# Nanobody variants against a DUF2188 protein

The target was a DUF2188 domain-containing protein from Actinomycetes, possibly a single domain of it. Its binding site comprised a helix, a strand and the loop following that strand.

Target sequence: MAWSWRYEGVDGQPVDGPAETFSSQADAESWIGQAWRELGAGGVAQVTLVEDDRVDYTMSLLPAE

Starting nanobody (VHH): QVQLVESGGGLVQAGGSLRLSCAASGFIDWIFLMGWYRQAPGKQRELVAAIIYGGGIAYADFVKGRFTISRGNAKNTVYLQMNSLSVEDTAVYYCATLIIDYRRKGAYWYWGQGTQVTVSS

All structures here were computer models, and effects on binding were predicted from them rather than measured. Residues are numbered sequentially along each chain, not by an antibody scheme.

At the start, the nanobody's CDR1 and CDR2 faced the target helix between E29 and R37. CDR3 ran along the target strand from D56 to S60 and, with two framework residues, reached the loop around P63. Each candidate was made from and compared with the best design so far, called the parent.

## 1. A107L

Predicted affinity fell sharply with A107L in CDR3. The alanine had rested against target M59 while its backbone hydrogen-bonded to that of target T58. With leucine, the nanobody could not be placed reliably, which suggests that this close backbone pairing left little room for a larger side chain.

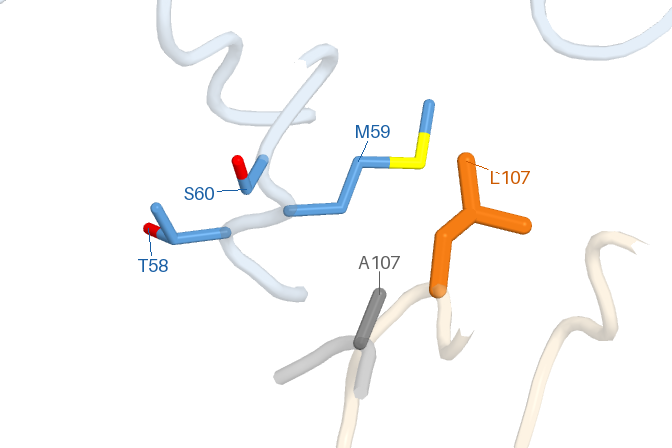
A107L beside target T58, M59 and S60, with the old side chain in gray, the new one in orange and target residues in blue. These views use one predicted model apiece and draw its polar contacts as dashes; the text follows the consensus of the predictions, so the two can differ.

## 2. Y53F and K105R

Combining Y53F in CDR2 with K105R in CDR3 left the ranking about the same, and the parent stayed. Phenylalanine did not maintain the tyrosine's contacts with target E29 and S30. Arginine, long and positive like lysine, still lay against target D56 and Y57 and kept the backbone bond to T58.

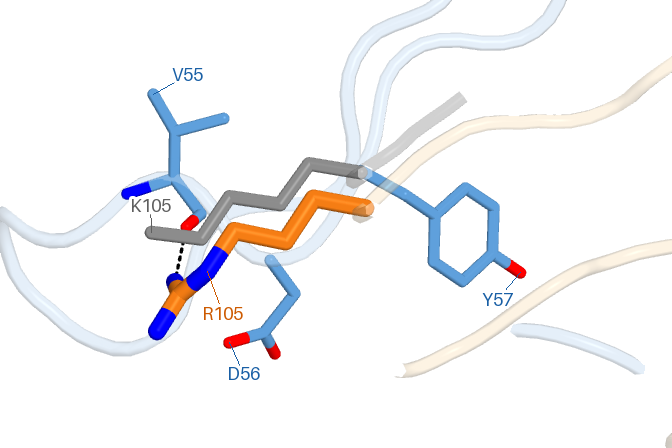
K105R alongside target V55, D56 and Y57.

## 3. I100P

The CDR3 mutation I100P ranked better and was carried forward. Isoleucine had leaned on target Y57, whereas proline made no consistent contact, and binder K105 lost touch with Y57 too. The contacts therefore did not explain the gain. Proline restricts the backbone and may have favored a useful loop shape.

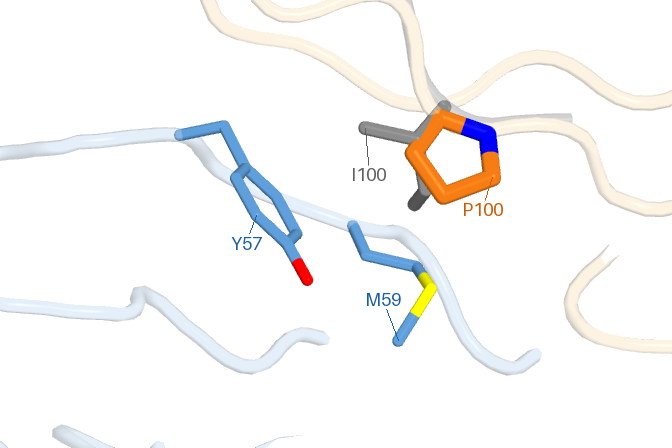
I100P with target Y57 and M59.

## 4. L98Y and A107Y

With L98Y and A107Y, both in CDR3, the candidate scored far below the parent. Both original side chains had contacted target M59, and the variant gave no dependable model of the complex. Two phenol rings probably crowded the methionine, though either alone might have been enough.

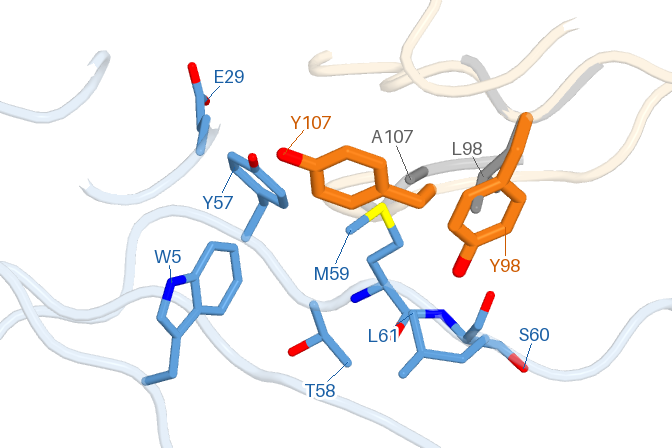
A107Y and L98Y laid onto the earlier design's pose, near target Y57 through L61.

## 5. G55T and L98T

G55T in CDR2 and L98T in CDR3 were together predicted to diminish binding greatly. The glycine had only grazed target S30, G33 and Q34, while the leucine had met M59. No convincing binding mode emerged. Threonine may have offered too little nonpolar surface at 98, or strained the loop at 55.

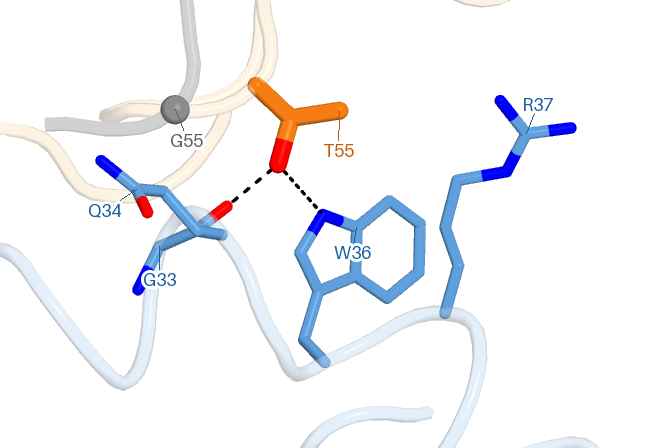
G55T near target G33, Q34, W36 and R37.

## 6. Y102R and W109H

The CDR3 pair Y102R and W109H ranked far worse. In the parent, Y102 hydrogen-bonded to target E29 and lay against Y57. Binder W109 covered target L62 and P63 and bonded to the backbone of S60 and L62. The variant's placement was uncertain. Histidine's smaller ring plausibly covered the loop poorly, but its effect could not be separated from arginine's.

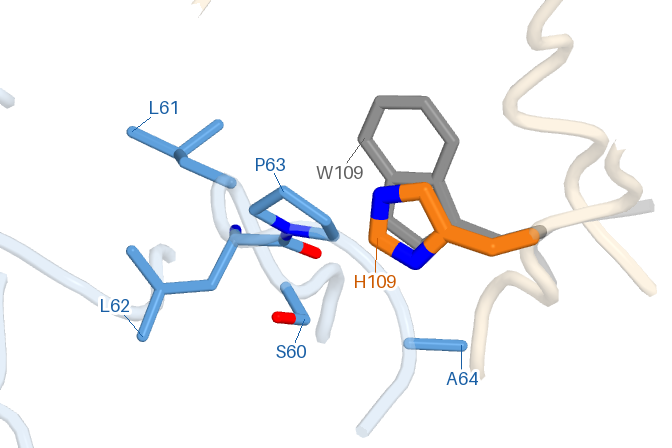
W109H beside target S60 through A64.

## 7. W30Y and L98N

Predicted affinity fell steeply when W30Y in CDR1 accompanied L98N in CDR3. The tryptophan had contacted target E29 and the leucine target M59, and their replacements could not be positioned with confidence. A polar amide seems a poor partner for methionine, although the smaller ring at 30 may also have mattered.

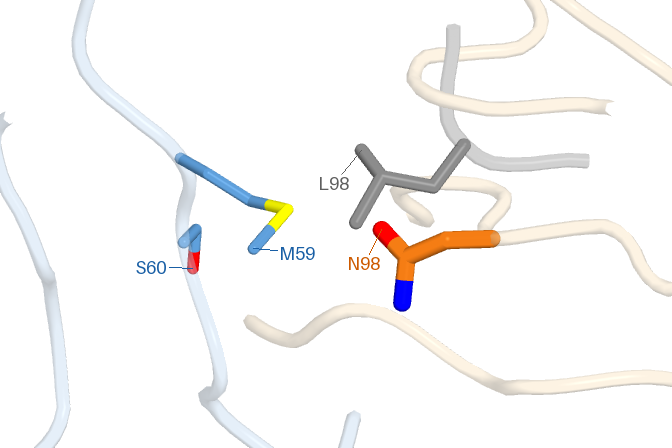
L98N next to target M59 and S60.

## 8. L33W

On its own, L33W in CDR1 scored far below the parent. Leucine had sat against target W36, and the mutant yielded no trustworthy arrangement of the two proteins. Tryptophans can stack, but a second indole was probably too large for this space.

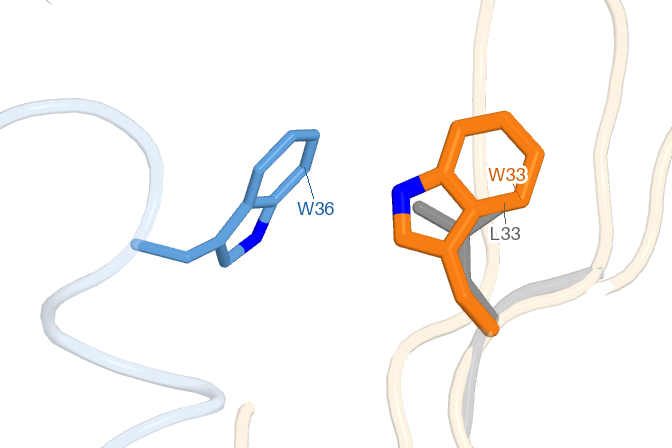
L33W laid onto the earlier design's pose, with target W36.

## 9. Y102H and G106T

Y102H and G106T in CDR3 were predicted to boost binding greatly, and both joined I100P in the parent. Histidine kept the contact with target Y57 and exchanged the tyrosine's hydrogen bond to E29 for bonds to Q25 and D56. Threonine, like the glycine before it, only brushed target Y57 and T58.

A compact ring with two polar nitrogens seems well suited to this partly aromatic, partly polar patch. Threonine could also have stiffened the loop, however, so the credit belonged to the pair.

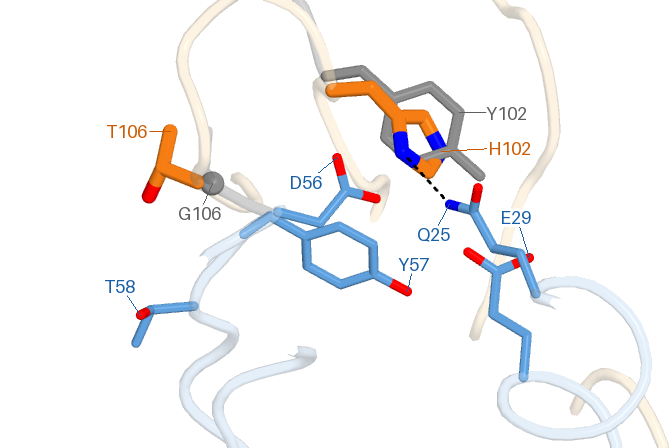
Y102H and G106T among target Q25, E29, D56, Y57 and T58.

## 10. Y53V and Y59E

The candidate carrying Y53V and Y59E in CDR2 ranked much worse. Valine scarcely reached target E29 and S30, where the tyrosine had rested. Position 59 gained a backbone hydrogen bond to target R37, but binder G54 lost its bond to Q34. Candidate 2 had shed the position 53 contacts without penalty, so a wider disturbance of CDR2 or the added charge may have contributed.

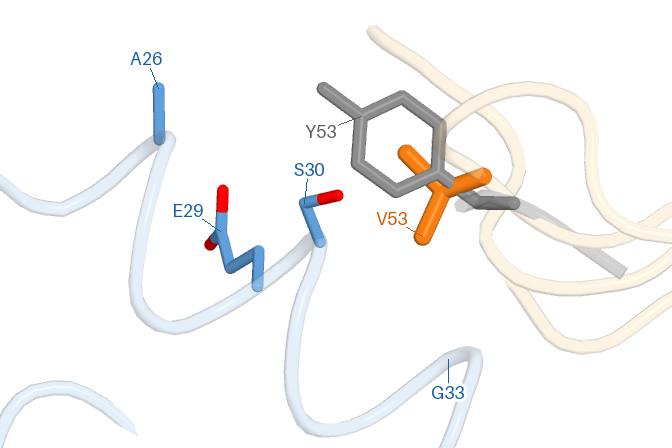
Y53V facing target A26, E29, S30 and G33.

## 11. L98F and T106D

A large fall in predicted affinity followed L98F and T106D in CDR3. Leucine had contacted target M59, with the threonine at the fringe of Y57 and T58, and the new complex could not be modelled reliably. Phenylalanine may have been too bulky, or aspartate unwelcome near a strand carrying the acidic target D56.

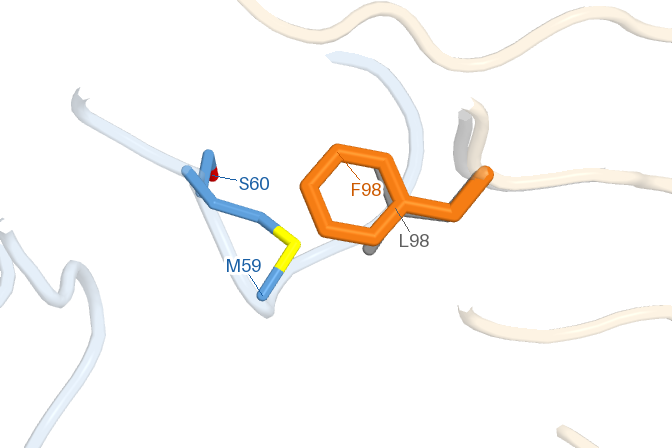
L98F laid onto the earlier design's pose, by target M59 and S60.

## 12. F32A and L98Y

F32A in CDR1 with L98Y in CDR3 scored far below the parent. Binder F32 had bridged helix and strand, touching target I32, G33, W36 and M59, the last shared with binder L98. No credible bound position was found. Alanine removed the bridging ring, and the added ring at 98 evidently did not make up for it.

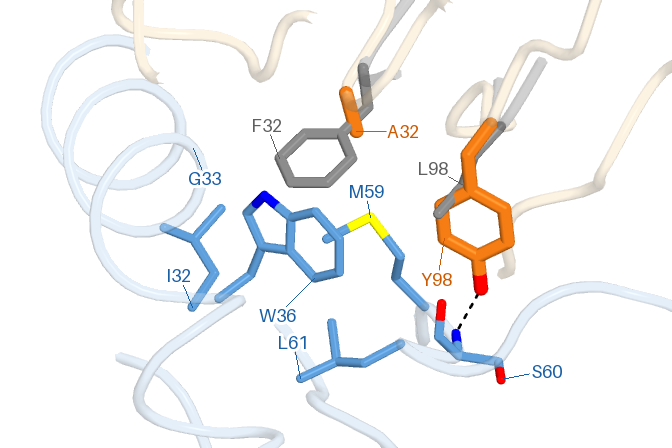
F32A and L98Y with target I32, G33, W36 and M59.

## 13. W30R and G54S

Together, W30R in CDR1 and G54S in CDR2 were predicted to diminish binding severely. Arginine turned the contact with target E29 into a salt bridge. Serine bonded to the E29 backbone in place of glycine's bond to target Q34, and binder T106 gained a bond to the backbone of target T58.

Meanwhile, binder F32, Y53 and P100 lost contact with target W36, S30 and Y57, respectively; the proline had reached Y57 in this parent. The new polar interactions apparently did not repay the disturbed packing.

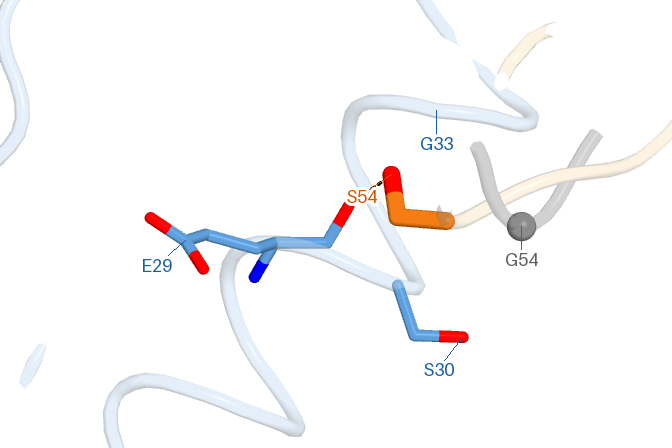
G54S beside target E29, S30 and G33.

## 14. F32L

The single CDR1 mutation F32L ranked far worse. Where phenylalanine had spanned target I32, G33, W36 and M59, leucine left the binding mode unresolved. Since leucine is also hydrophobic, the ring's size and flat shape were probably what this surface needed.

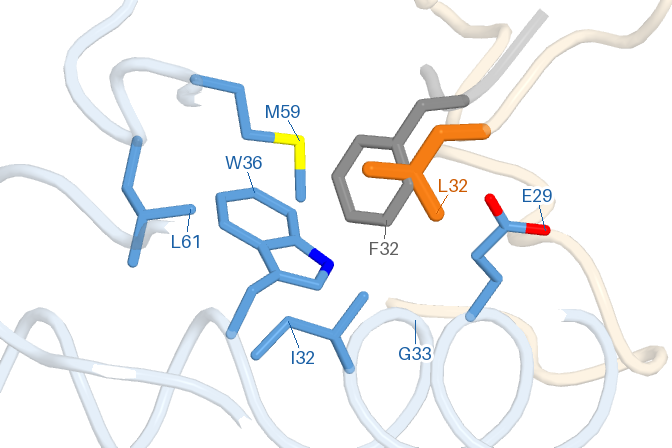
F32L among target I32, G33, W36 and M59.

## 15. G54S and A58D

Predicted affinity fell with G54S and A58D in CDR2. Serine replaced the bond to target Q34 with bonds to E29 and S30. Aspartate hydrogen-bonded to target W36 and lay against R37, which alanine had hardly reached. Binder Y53, however, lost E29 and S30. As in candidate 13, the loop seemed to sit differently on the helix, and additional hydrogen bonds brought no net benefit.

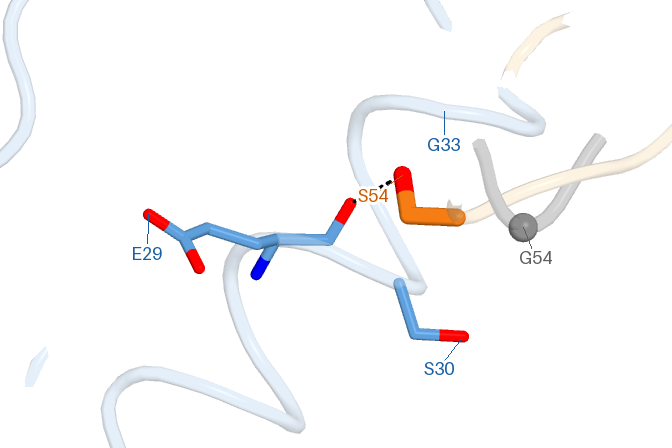
G54S with target helix residues E29, S30 and G33.

## 16. F32I and G54L

Pairing F32I in CDR1 with G54L in CDR2 put the candidate far below the parent. The phenylalanine had linked the target helix to M59, and the glycine backbone had bonded to target Q34. The model was too uncertain to assign new contacts. Losing the ring was a plausible cause, perhaps compounded by leucine's bulk against the helix.

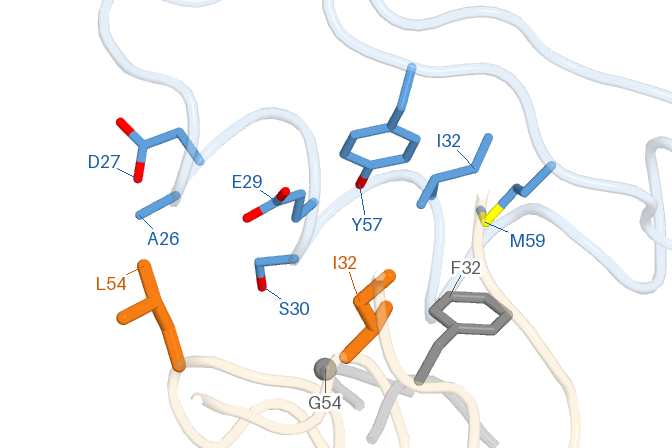
F32I and G54L near target E29, S30, I32, Y57 and M59.

## 17. F32T and Y59W

F32T in CDR1 plus Y59W in CDR2 ranked much worse. Binder Y59 had made only glancing contact with target R37, whereas F32 had been central to the interface. The variant had no reliable docking arrangement. Given the F32L result, the small polar threonine was the likelier culprit, though it was not tested alone.

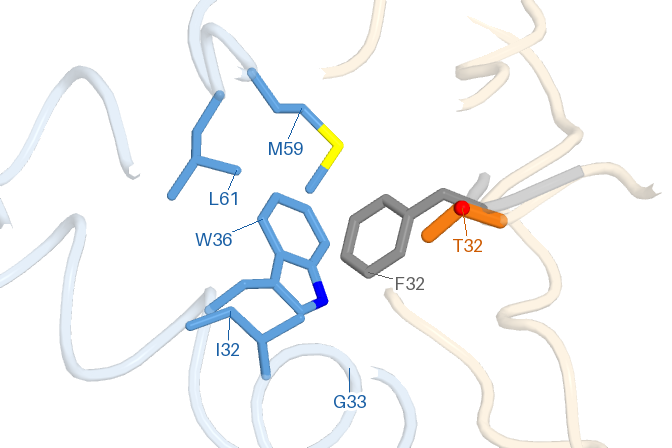
F32T laid onto the earlier design's pose, near target I32, G33, W36 and M59.

## 18. I52T and L98I

Predicted affinity rose sharply with I52T in CDR2 and L98I in CDR3, and both entered the parent. Threonine retained the contacts with target G33 and W36 and added a hydrogen bond to the G33 backbone. Isoleucine at 98 stayed against target M59. Target W36 gained a contact with binder framework residue L47 and lost the one with F32.

Threonine is branched like isoleucine but carries a hydroxyl, which may suit the backbone left accessible by a helical glycine. L98I changed shape while preserving size and hydrophobicity. Either or both could have produced the gain.

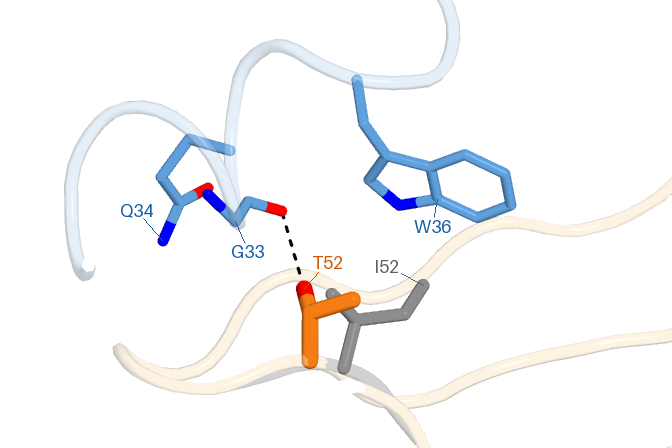
I52T beside target G33, Q34 and W36.

## 19. G55Y and H102N

G55Y in CDR2 and H102N in CDR3 scored about level with the parent and were not kept. Tyrosine, like glycine, merely skimmed target Q34. Asparagine reproduced histidine's hydrogen bond to target D56 and its contact with Y57, suggesting that a ring was not essential at 102.

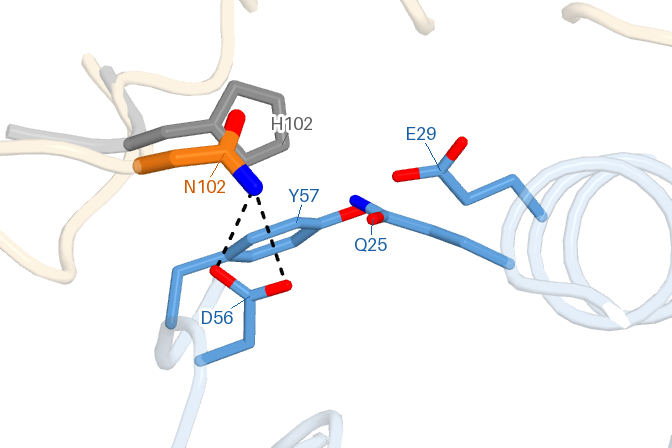
H102N with target Q25, E29, D56 and Y57.

## What the target wants from a binder

The best design was candidate 18, carrying I52T, L98I, I100P, Y102H and G106T. It ranked far better than the start, and its interface was predicted with confidence.

Final sequence: QVQLVESGGGLVQAGGSLRLSCAASGFIDWIFLMGWYRQAPGKQRELVAAITYGGGIAYADFVKGRFTISRGNAKNTVYLQMNSLSVEDTAVYYCATIIPDHRRKTAYWYWGQGTQVTVSS

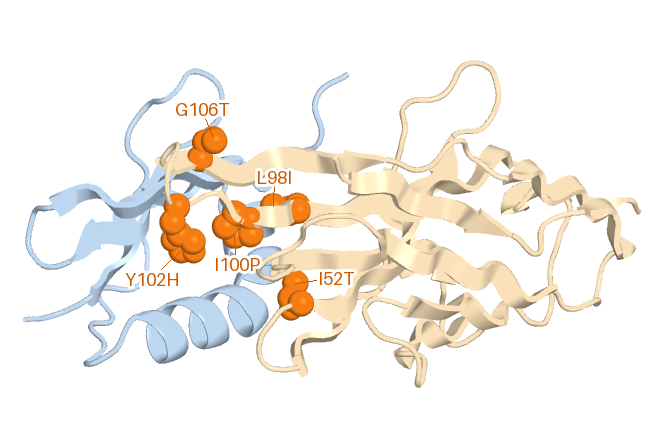
The final complex, with the target in pale blue, the binder in pale orange and side chains that differ from the start as orange spheres.

The predictions favored a closely fitted nonpolar center around target I32, W36 and M59. That meant phenylalanine at binder position 32, leucine at 33, isoleucine or leucine at 98, and alanine at 107. Single mutations supported the choices at 32, 33 and 107, while all evidence at 98 came from pairs.

Along the helix, the favored binder had T52 bonding to the backbone of target G33 and G54 bonding to Q34. Along the strand, binder K105 and A107 paired with the backbone of target T58, with proline at 100 and a compact polar residue, histidine or asparagine, at 102 facing target D56. Binder Y37, W109 and W111 supplied aromatic surface around target P63, although none was tested alone.

The predictions argued against adding bulk at binder positions 33 or 107, removing the ring at 32 and, less directly, placing aromatic or polar residues at 98 or replacing glycine at 54. New hydrogen bonds and salt bridges did not guarantee a better ranking, and looked most useful when the surrounding fit was largely preserved.